The surface that the binder covers is a mostly greasy patch with a charged rim. It belongs to a carrier domain-containing protein from Actinomycetes; carrier domains ferry chemical intermediates between enzymes on a flexible arm. The binder is a 91-residue helical miniprotein. Every structure and binding outcome described here was computed from predicted interfaces, and none has been measured.

Target sequence: MTDQLQAVREFILGRNPKLGQVPDDLDLIDSRAINSLAFVEFIFLLEELTGEPIDPEDVDLDDFRTLNAIEARFFKRKAAR
Starting binder sequence: SSYKELAAMLEIVYYLQTIRRYKEKGNEEKAKKAKDLFKNFIRKRIKNEELISKAEKLLRELIESDESVQEVLQKNEDDIEEFIEEIAEQQ

Here is the predicted structure of the unmutated complex.
């Protein structure tokens, strides 16, 4: 796995093969590209990719709304100040 | 809505993971407290007594097996969907 965001795209596509591709700004929550059960698997995938635990109490669901938000929250390469 | 259903799922995962983590650490007192908090959460948010009984059965399965939280949730997929729908309705 050479690209963490690619792994996330593949997870979403695997559960939504009719999409063909996942635009970076697709609303994954409202489109139901991530449903409740897949969301649990998704959280565990993100923990594996980042190497850091994700505390459900600290989760902001808007951070999961798009691939852009996921990348900024979990895969950023530069700290925001 | 999808947002409220995901929020309900996060709450359920939070309680179950907290129980599992304290049991893995051998902290029986905190594991028991987390279990009681989950039971109180369920009875506050779910009014259907049959669903409450199913949630308590799911909790026993988690406690009595070596299965992960994810495995327990997957095995009980239909019940979980009913739980999150009813919990989301209370919002």
């Amino acid at each position: 796995m050479t690209d963490q965001l690619q792994a996330v795209r593949e997870f979403i596509l695997g559960r939504n093969p009719k999409l063909g591709q996942v635009p970076d700004d697709l609303d994954l929550i409202d489109s139901r590209a991530i449903n409740s059960l897949a969301f649990v698997e998704f959280i565990f995938l993100l923990e594996e990719l980042t190497g850091e635990p994700i505390d459900p109490e600290d989760v902001d669901l808007d951070d999961f709304r798009t691939l852009n938000a996921i990348e900024a929250r979990f895969f950023k390469r530069k700290a925001a100040r | 809505s999808s947002y409220k259903e995901l929020a309900a799922m996060l709450e359920i995962v939070y309680y179950l993971q907290t129980i599992r983590r304290y049991k893995e650490k051998g902290n029986e007192e905190k594991a028991k407290k987390a279990k009681d908090l989950f039971k109180n959460f369920i009875r506050k948010r779910i009014k259907n007594e049959e669903l409450i009984s199913k949630a308590e059965k799911l909790l026993r399965e988690l406690i009595e097996s070596d299965e992960s939280v994810q495995e327990v949730l997957q095995k009980n997929e239909d019940d979980i969907e009913e739980f999150i729908e009813e919990i989301a309705e209370q919002q």

On the target, the greasy part of the patch was formed by Ile29, Ile34, Leu37, Phe39, Val40, Phe44, Pro56, Val59 and Leu61. Around it lay the charged residues Asp30, Arg32, Glu41, Glu57 and Arg65. The binder met this surface with two helices. From its helix 1, Leu6, Met9, Leu10 and Val13 pressed against the greasy residues, Glu5 formed a salt bridge with the target's Arg32, and Tyr14 lay against Pro56 and Glu57. From its helix 4, Gln70, Leu73, Gln74 and Glu77 reached the target's Phe44, Val40, Glu41 and Leu37.

**Positions 2, 3 and 70**

The first variant carried three substitutions: serine 2 to asparagine, tyrosine 3 to glutamate and glutamine 70 to leucine. Predicted affinity went up, and by a large margin, so all three were carried forward. Ser2 had already hydrogen-bonded to the target's Arg32; Asn2 kept that bond and added others to the backbone of the target's Ile29 and Ile34. Tyr3 had rested on the target's Leu61. Glu3 still did, and also formed a salt bridge with Arg65, though it sat near the like-charged Asp30 and Asp62. Leu70 kept the contact with the target's Phe44 and added one with Glu41. The new polar and charged partners probably helped, but the three effects cannot be separated.

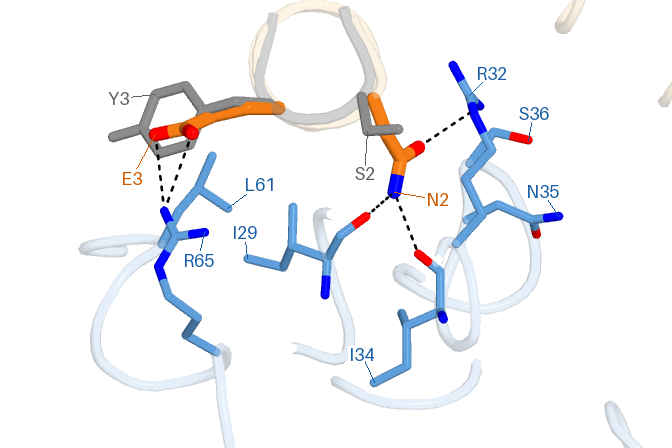
Asparagine and glutamate at binder positions 2 and 3 (orange) replace serine and tyrosine (gray), with target residues Ile29, Arg32, Ile34, Asn35, Ser36, Leu61 and Arg65 in blue. Here and below, any dashes link polar atoms that lie close in one sampled model; the text counts only contacts that most of the models share.

**Position 6: phenylalanine**

The next variant changed leucine 6 to phenylalanine. In the prediction this looked like a step backward, and the best design so far was kept. Leu6 had packed on the target's Ile29, Asn35, Phe39 and Leu61. Phe6 touched all of these and Ile34 and Ser36 as well, yet nearby contacts were lost: Asn2 no longer bonded to the backbone of Ile34, and the binder's Leu10 left Val59. The larger aromatic ring may have been too bulky for its neighbors to stay in place.

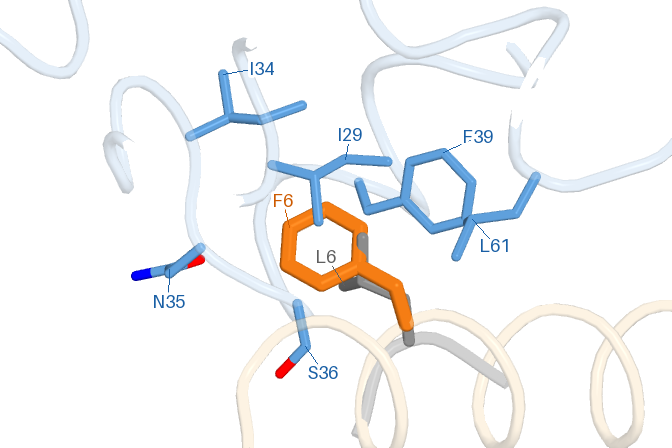
Phenylalanine in place of leucine at binder position 6, near target residues Ile29, Ile34, Asn35, Ser36, Phe39 and Leu61.

**Position 6: isoleucine**

Here leucine 6 became isoleucine. The variant was predicted to bind the target more strongly than the best design so far, a plain gain, and isoleucine was carried forward. Ile6 kept the contacts with the target's Ile29, Phe39 and Leu61 and exchanged Asn35 for Ser36. The binder's Met9 regained Leu37, while Leu73 lost its contact with Val40. Isoleucine has the same size and greasiness as leucine but a different shape, which perhaps suited this spot slightly better; the contacts alone do not settle the matter.

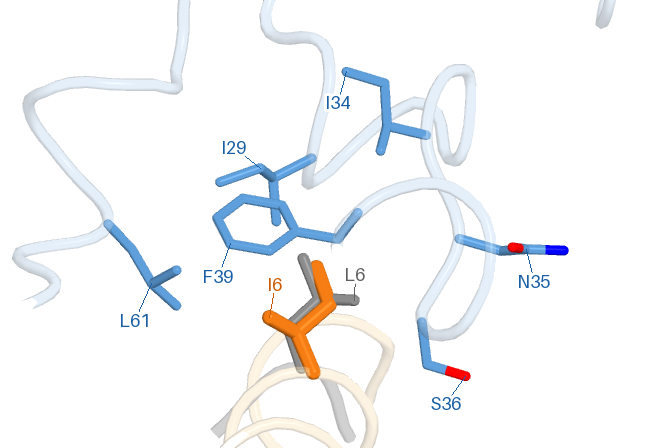
Isoleucine in place of leucine at binder position 6, with target residues Ile29, Ile34, Asn35, Ser36, Phe39 and Leu61.

**Positions 14, 60 and 81**

This variant combined tyrosine 14 to serine, arginine 60 to lysine and glutamate 81 to leucine. It was expected to fall far short of the best design so far, which therefore stood. Tyr14 had packed on the target's Glu57; the small Ser14 touched Pro56 instead. Position 60 met no target residue before or after. Glu81 had only grazed Asn35, whereas Leu81 lay against Leu37, a contact that the binder's Met9 lost. The salt bridge from Glu5 to the target's Arg32 also disappeared. Losing the large aromatic side chain may have contributed, but the combination hides each share.

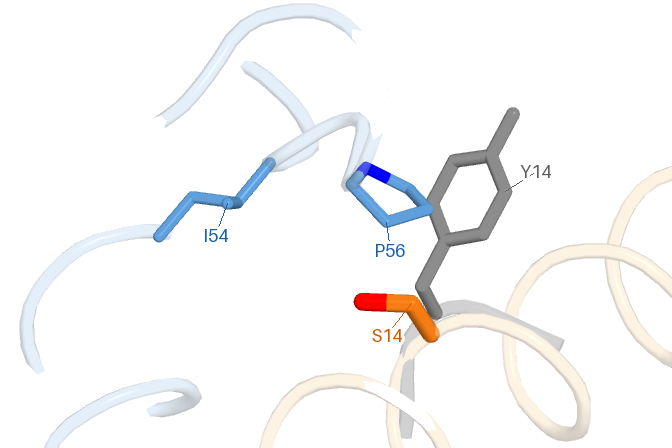
Serine in place of tyrosine at binder position 14, with target residues Ile54 and Pro56.

**Positions 2, 5 and 77**

Three substitutions were made together: asparagine 2 to histidine, glutamate 5 to leucine and glutamate 77 to isoleucine. What followed for predicted binding was severe impairment, and none was kept. His2 held the hydrogen bond to the backbone of the target's Ile34 but lost the one to Ile29, while packing on Ile29, Arg32 and Asn35. Leu5 came only marginally near Ser36, and Ile77 stayed on Leu37 as Glu77 had. A likely factor was the charge lost at position 5, since uncharged leucine cannot form a salt bridge with Arg32.

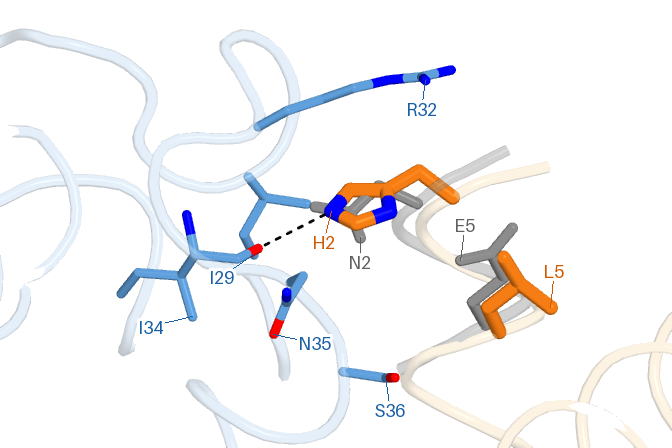
Histidine and leucine at binder positions 2 and 5, with target residues Ile29, Arg32, Ile34, Asn35 and Ser36.

**Position 14: serine alone**

Tyrosine 14 to serine was now tested by itself. Predicted affinity went down, plainly though not drastically, and tyrosine was retained. Ser14 replaced the packing of Tyr14 on the target's Glu57 with a hydrogen bond to the same residue. That bond apparently did not make up for the lost bulk. Because the earlier triple variant fared far worse, its other two substitutions, or their combination with this one, probably added to the damage.

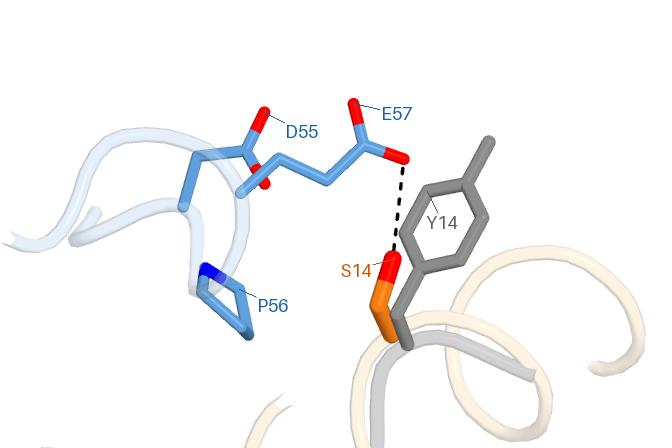
Serine in place of tyrosine at binder position 14, with target residues Asp55, Pro56 and Glu57.

**Positions 2, 10 and 70**

This variant carried asparagine 2 to threonine, leucine 10 to lysine and leucine 70 to aspartate. It looked like a large step backward in the prediction, and the best design so far was unchanged. The binder settled in a different pose, in which none of the three new side chains held a steady contact with the target. Before, Leu10 had packed on the target's Phe39, Pro56 and Val59, and Leu70 on Glu41 and Phe44. Placing charges where greasy side chains had been is a plausible cause, though no single substitution can be blamed.

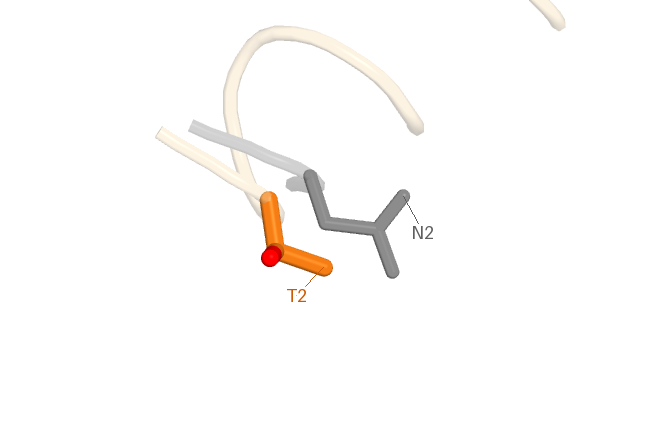
Threonine in place of asparagine at binder position 2, with no target residue close enough to be drawn.

**Positions 9, 14 and 81**

Methionine 9 to glutamate, tyrosine 14 to phenylalanine and glutamate 81 to valine were introduced together. The modelled interaction was far weaker than that of the best design so far, and the set was dropped. No reliable placement on the target was found, so the new contacts cannot be read. What was at stake is clearer: Met9 had packed on the target's Ser36, Leu37 and Val40. A negative charge in that largely greasy setting may have been costly, but the other two substitutions could have contributed.

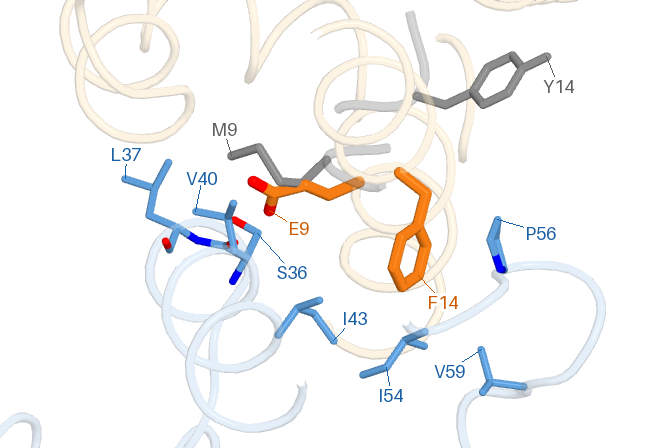
Glutamate and phenylalanine at binder positions 9 and 14, with target residues Ser36, Leu37, Val40, Ile43, Ile54, Pro56 and Val59.

**Positions 3, 10 and 14**

The substitutions here were glutamate 3 to leucine, leucine 10 to glutamine and tyrosine 14 to tryptophan. The variant was expected to bind less well than the best design so far, which remained in place. Leu3 packed on the target's Ile29 and Leu61 but gave up the salt bridge with Arg65, along with the unfavorable closeness to Asp30. Gln10 kept Phe39 and lost Pro56 and Val59. Trp14, though large and aromatic, made only slight contact with Glu57. The polar side chain at position 10 perhaps suited its greasy surroundings poorly, but the three changes were not separated.

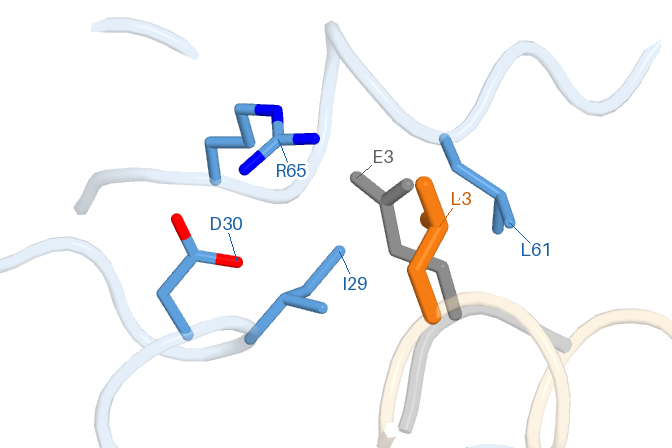
Leucine in place of glutamate at binder position 3, with target residues Ile29, Asp30, Leu61 and Arg65.

**Positions 2, 5 and 81**

Asparagine 2 to proline, glutamate 5 to asparagine and glutamate 81 to asparagine made up the next variant. The consequence for predicted binding was a plain impairment, and the previous residues were kept. Pro2 packed on the target's Ile29 and Arg32, but its side chain cannot hydrogen-bond, and both bonds to the target's backbone were gone. Asn5 lost the salt bridge with Arg32, and Asn81, like Glu81, made only marginal contact. The lost polar partners offer a reasonable explanation, shared between positions 2 and 5 in unknown proportion.

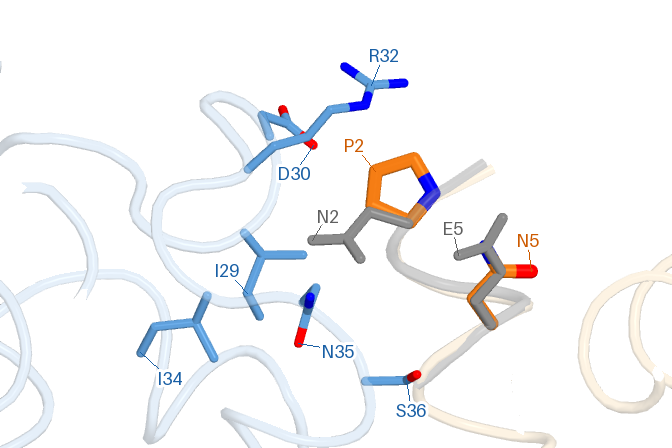
Proline and asparagine at binder positions 2 and 5, with target residues Ile29, Asp30, Arg32, Ile34, Asn35 and Ser36.

**Positions 5, 6 and 70**

This variant joined glutamate 5 to glutamine, isoleucine 6 to phenylalanine and leucine 70 to tryptophan. Predicted affinity went sharply down, and nothing was carried forward. Gln5, lacking charge, lost the salt bridge with the target's Arg32. Phe6 and Trp70 both gained contacts: Trp70 reached the target's Phe39, Ile43, Phe44 and Pro56 and hydrogen-bonded to the backbone of Ile54. Meanwhile, the binder's Met9 lost Leu37 and Val40, and Leu10 lost Pro56. The two bulky rings may have displaced these neighbors, so a longer list of contacts need not mean a better interface.

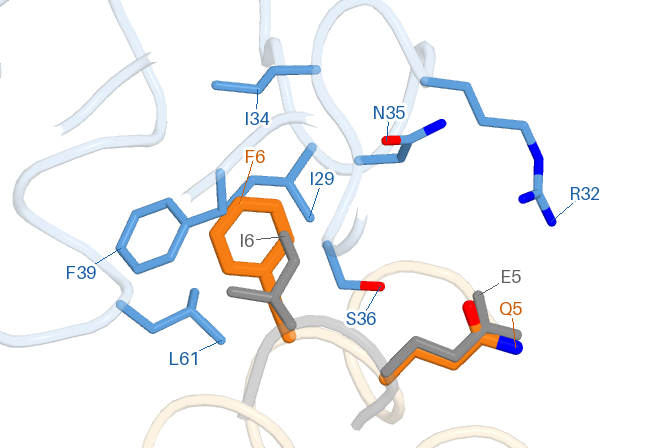
Phenylalanine and glutamine at binder positions 6 and 5, with target residues Ile29, Arg32, Ile34, Asn35, Ser36, Phe39 and Leu61.

**Position 6: alanine**

Isoleucine 6 to alanine was tested alone. It looked like a large step backward in the prediction, and isoleucine stayed. Ile6 had packed on the target's Ile29, Ser36, Phe39 and Leu61; the much smaller Ala6 reached only Leu61. Asn2 gained hydrogen bonds to Arg32 and the backbone of Asp30, but lost the one to Ile34, and the salt bridge from Glu5 vanished. Too little greasy bulk at position 6 is the likeliest reason.

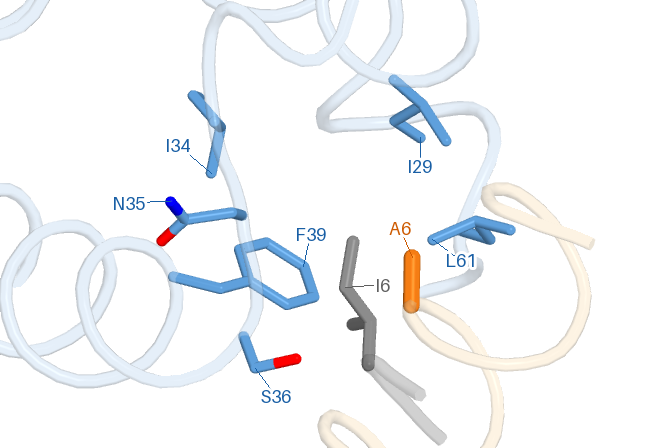
Alanine in place of isoleucine at binder position 6, with target residues Ile29, Ile34, Asn35, Ser36, Phe39 and Leu61.

**Position 70: arginine**

Leucine 70 was changed to arginine. The predicted interaction with the target was plainly weaker than that of the best design so far, so leucine was kept. Arg70 still packed on the target's Phe44 and formed a salt bridge with Glu41, as its opposite charge would allow. Elsewhere, the binder's Glu77 lost Leu37. The contacts do not fully explain the result; perhaps a charged side chain was less at ease beside Phe44.

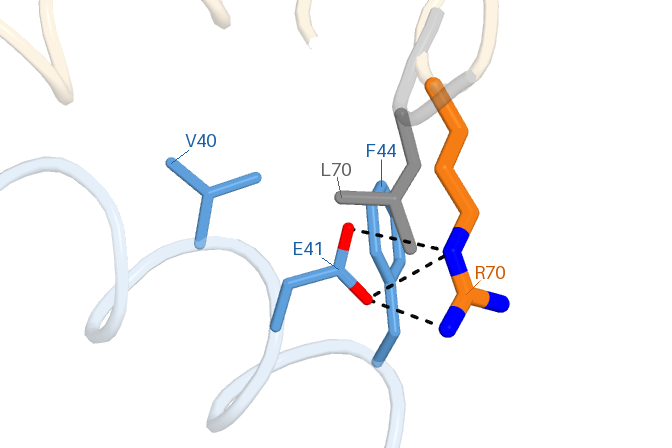
Arginine in place of leucine at binder position 70, with target residues Val40, Glu41 and Phe44.

**Position 82**

Glutamate 82 was replaced by lysine, reversing its charge. The variant was expected to equal the best design so far, near enough, and was not carried forward. Neither side chain held a steady contact with the target, which fits the absence of any clear effect.

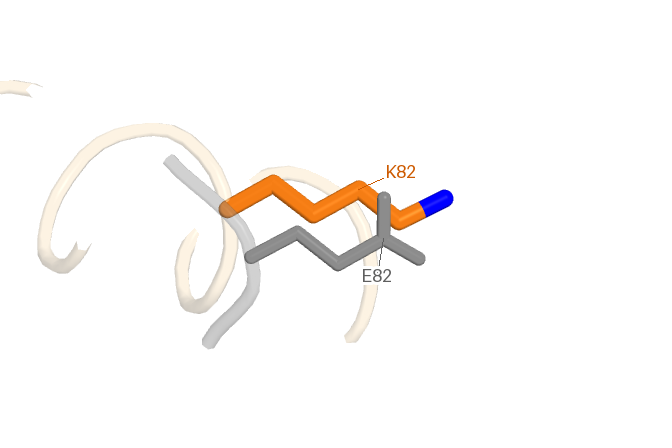
Lysine in place of glutamate at binder position 82, with no target residue close enough to be drawn.

**Position 7**

Alanine 7 became lysine. For predicted binding there was no appreciable net effect, and alanine was retained. Ala7 had made no steady contact, whereas Lys7 packed on the target's Leu61. This added contact apparently brought little, perhaps because a charged side chain gains little from a greasy partner.

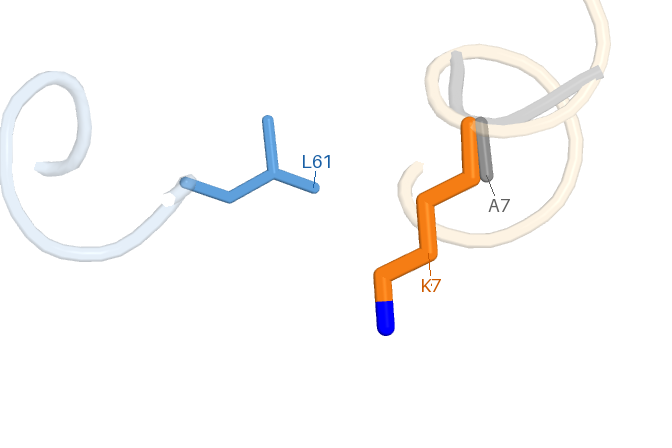
Lysine in place of alanine at binder position 7, with target residue Leu61.

**Positions 3, 14 and 77**

Glutamate 3 to aspartate, tyrosine 14 to leucine and glutamate 77 to aspartate were combined. Predicted affinity went down by a large margin, and the best design so far stood. Asp3 kept the salt bridge with the target's Arg65 and the contact with Leu61. Leu14 turned to Ile43, Ile54 and Pro56, and the shorter Asp77 lost Leu37. The binder shifted in its pose, and Glu5 gave up its salt bridge with Arg32. With so much moving at once, the loss cannot be assigned to one position.

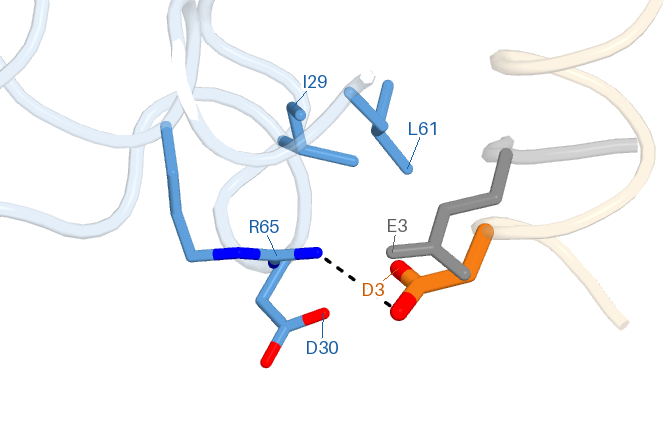
Aspartate in place of glutamate at binder position 3, with target residues Ile29, Asp30, Leu61 and Arg65.

**Position 13**

Valine 13 to isoleucine was a small enlargement, made alone. In the prediction it looked like a step backward, and valine was kept. Val13 had packed on the target's Val40 and Pro56; Ile13 held Val40 but lost Pro56. Even one extra carbon was perhaps too much here.

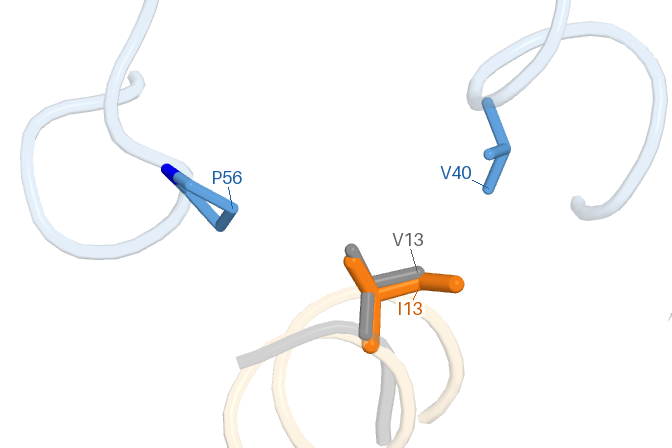
Isoleucine in place of valine at binder position 13, with target residues Val40 and Pro56.

**Position 14: alanine**

Tyrosine 14 was changed to alanine. The computed interaction was far weaker than that of the best design so far, and tyrosine stayed. Ala14 touched the target's Pro56 rather than Glu57. The binder's Met9 lost Ser36 and Leu37, and Glu5 lost its salt bridge with Arg32. Removing most of the side chain's bulk probably unsettled the surrounding contacts.

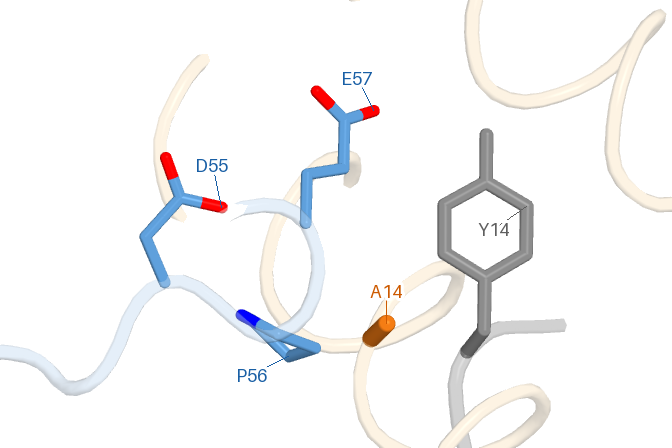
Alanine in place of tyrosine at binder position 14, with target residues Asp55, Pro56 and Glu57.

**What this target wants from a binder**

The overall best design carried four substitutions relative to the start: serine 2 to asparagine, tyrosine 3 to glutamate, leucine 6 to isoleucine and glutamine 70 to leucine. It was predicted to bind far better than the starting design.

Final binder sequence: SNEKEIAAMLEIVYYLQTIRRYKEKGNEEKAKKAKDLFKNFIRKRIKNEELISKAEKLLRELIESDESVLEVLQKNEDDIEEFIEEIAEQQ

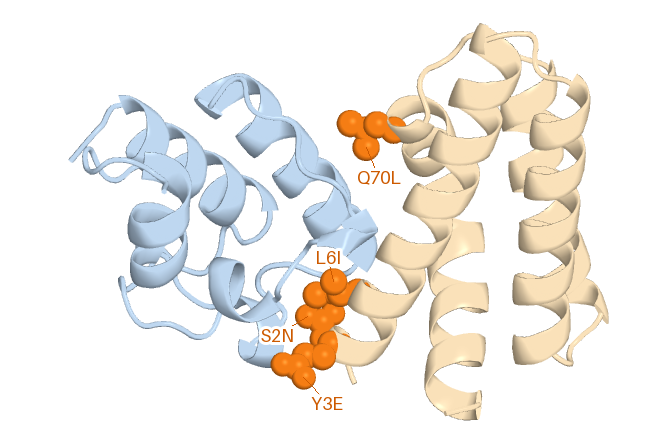
The whole final complex, with the target in pale blue, the binder in pale orange and the side chains that differ from the start as orange spheres.

The predictions favor a greasy core with polar and charged contacts around it. The firmest lessons come from single substitutions. Position 6 wanted a mid-sized aliphatic side chain: isoleucine surpassed leucine, phenylalanine was worse and alanine far worse. Position 13 favored valine over isoleucine. Position 14 favored tyrosine over serine or alanine, and position 70 favored leucine over arginine despite the nearby Glu41.

Other lessons are more tentative, because the changes came in groups. Asparagine at position 2, glutamate at positions 3 and 5, methionine at position 9 and leucine at position 10 all belonged to the best design, and every group that altered one of them was predicted to be worse. It seems prudent to keep a negative charge at position 5 facing the target's Arg32, and to avoid charged or polar side chains at positions 9 and 10. Positions 7 and 82 tolerated the one change tried at each. Finally, extra contacts were no guarantee of a better prediction: bulky rings added several while neighboring side chains lost theirs.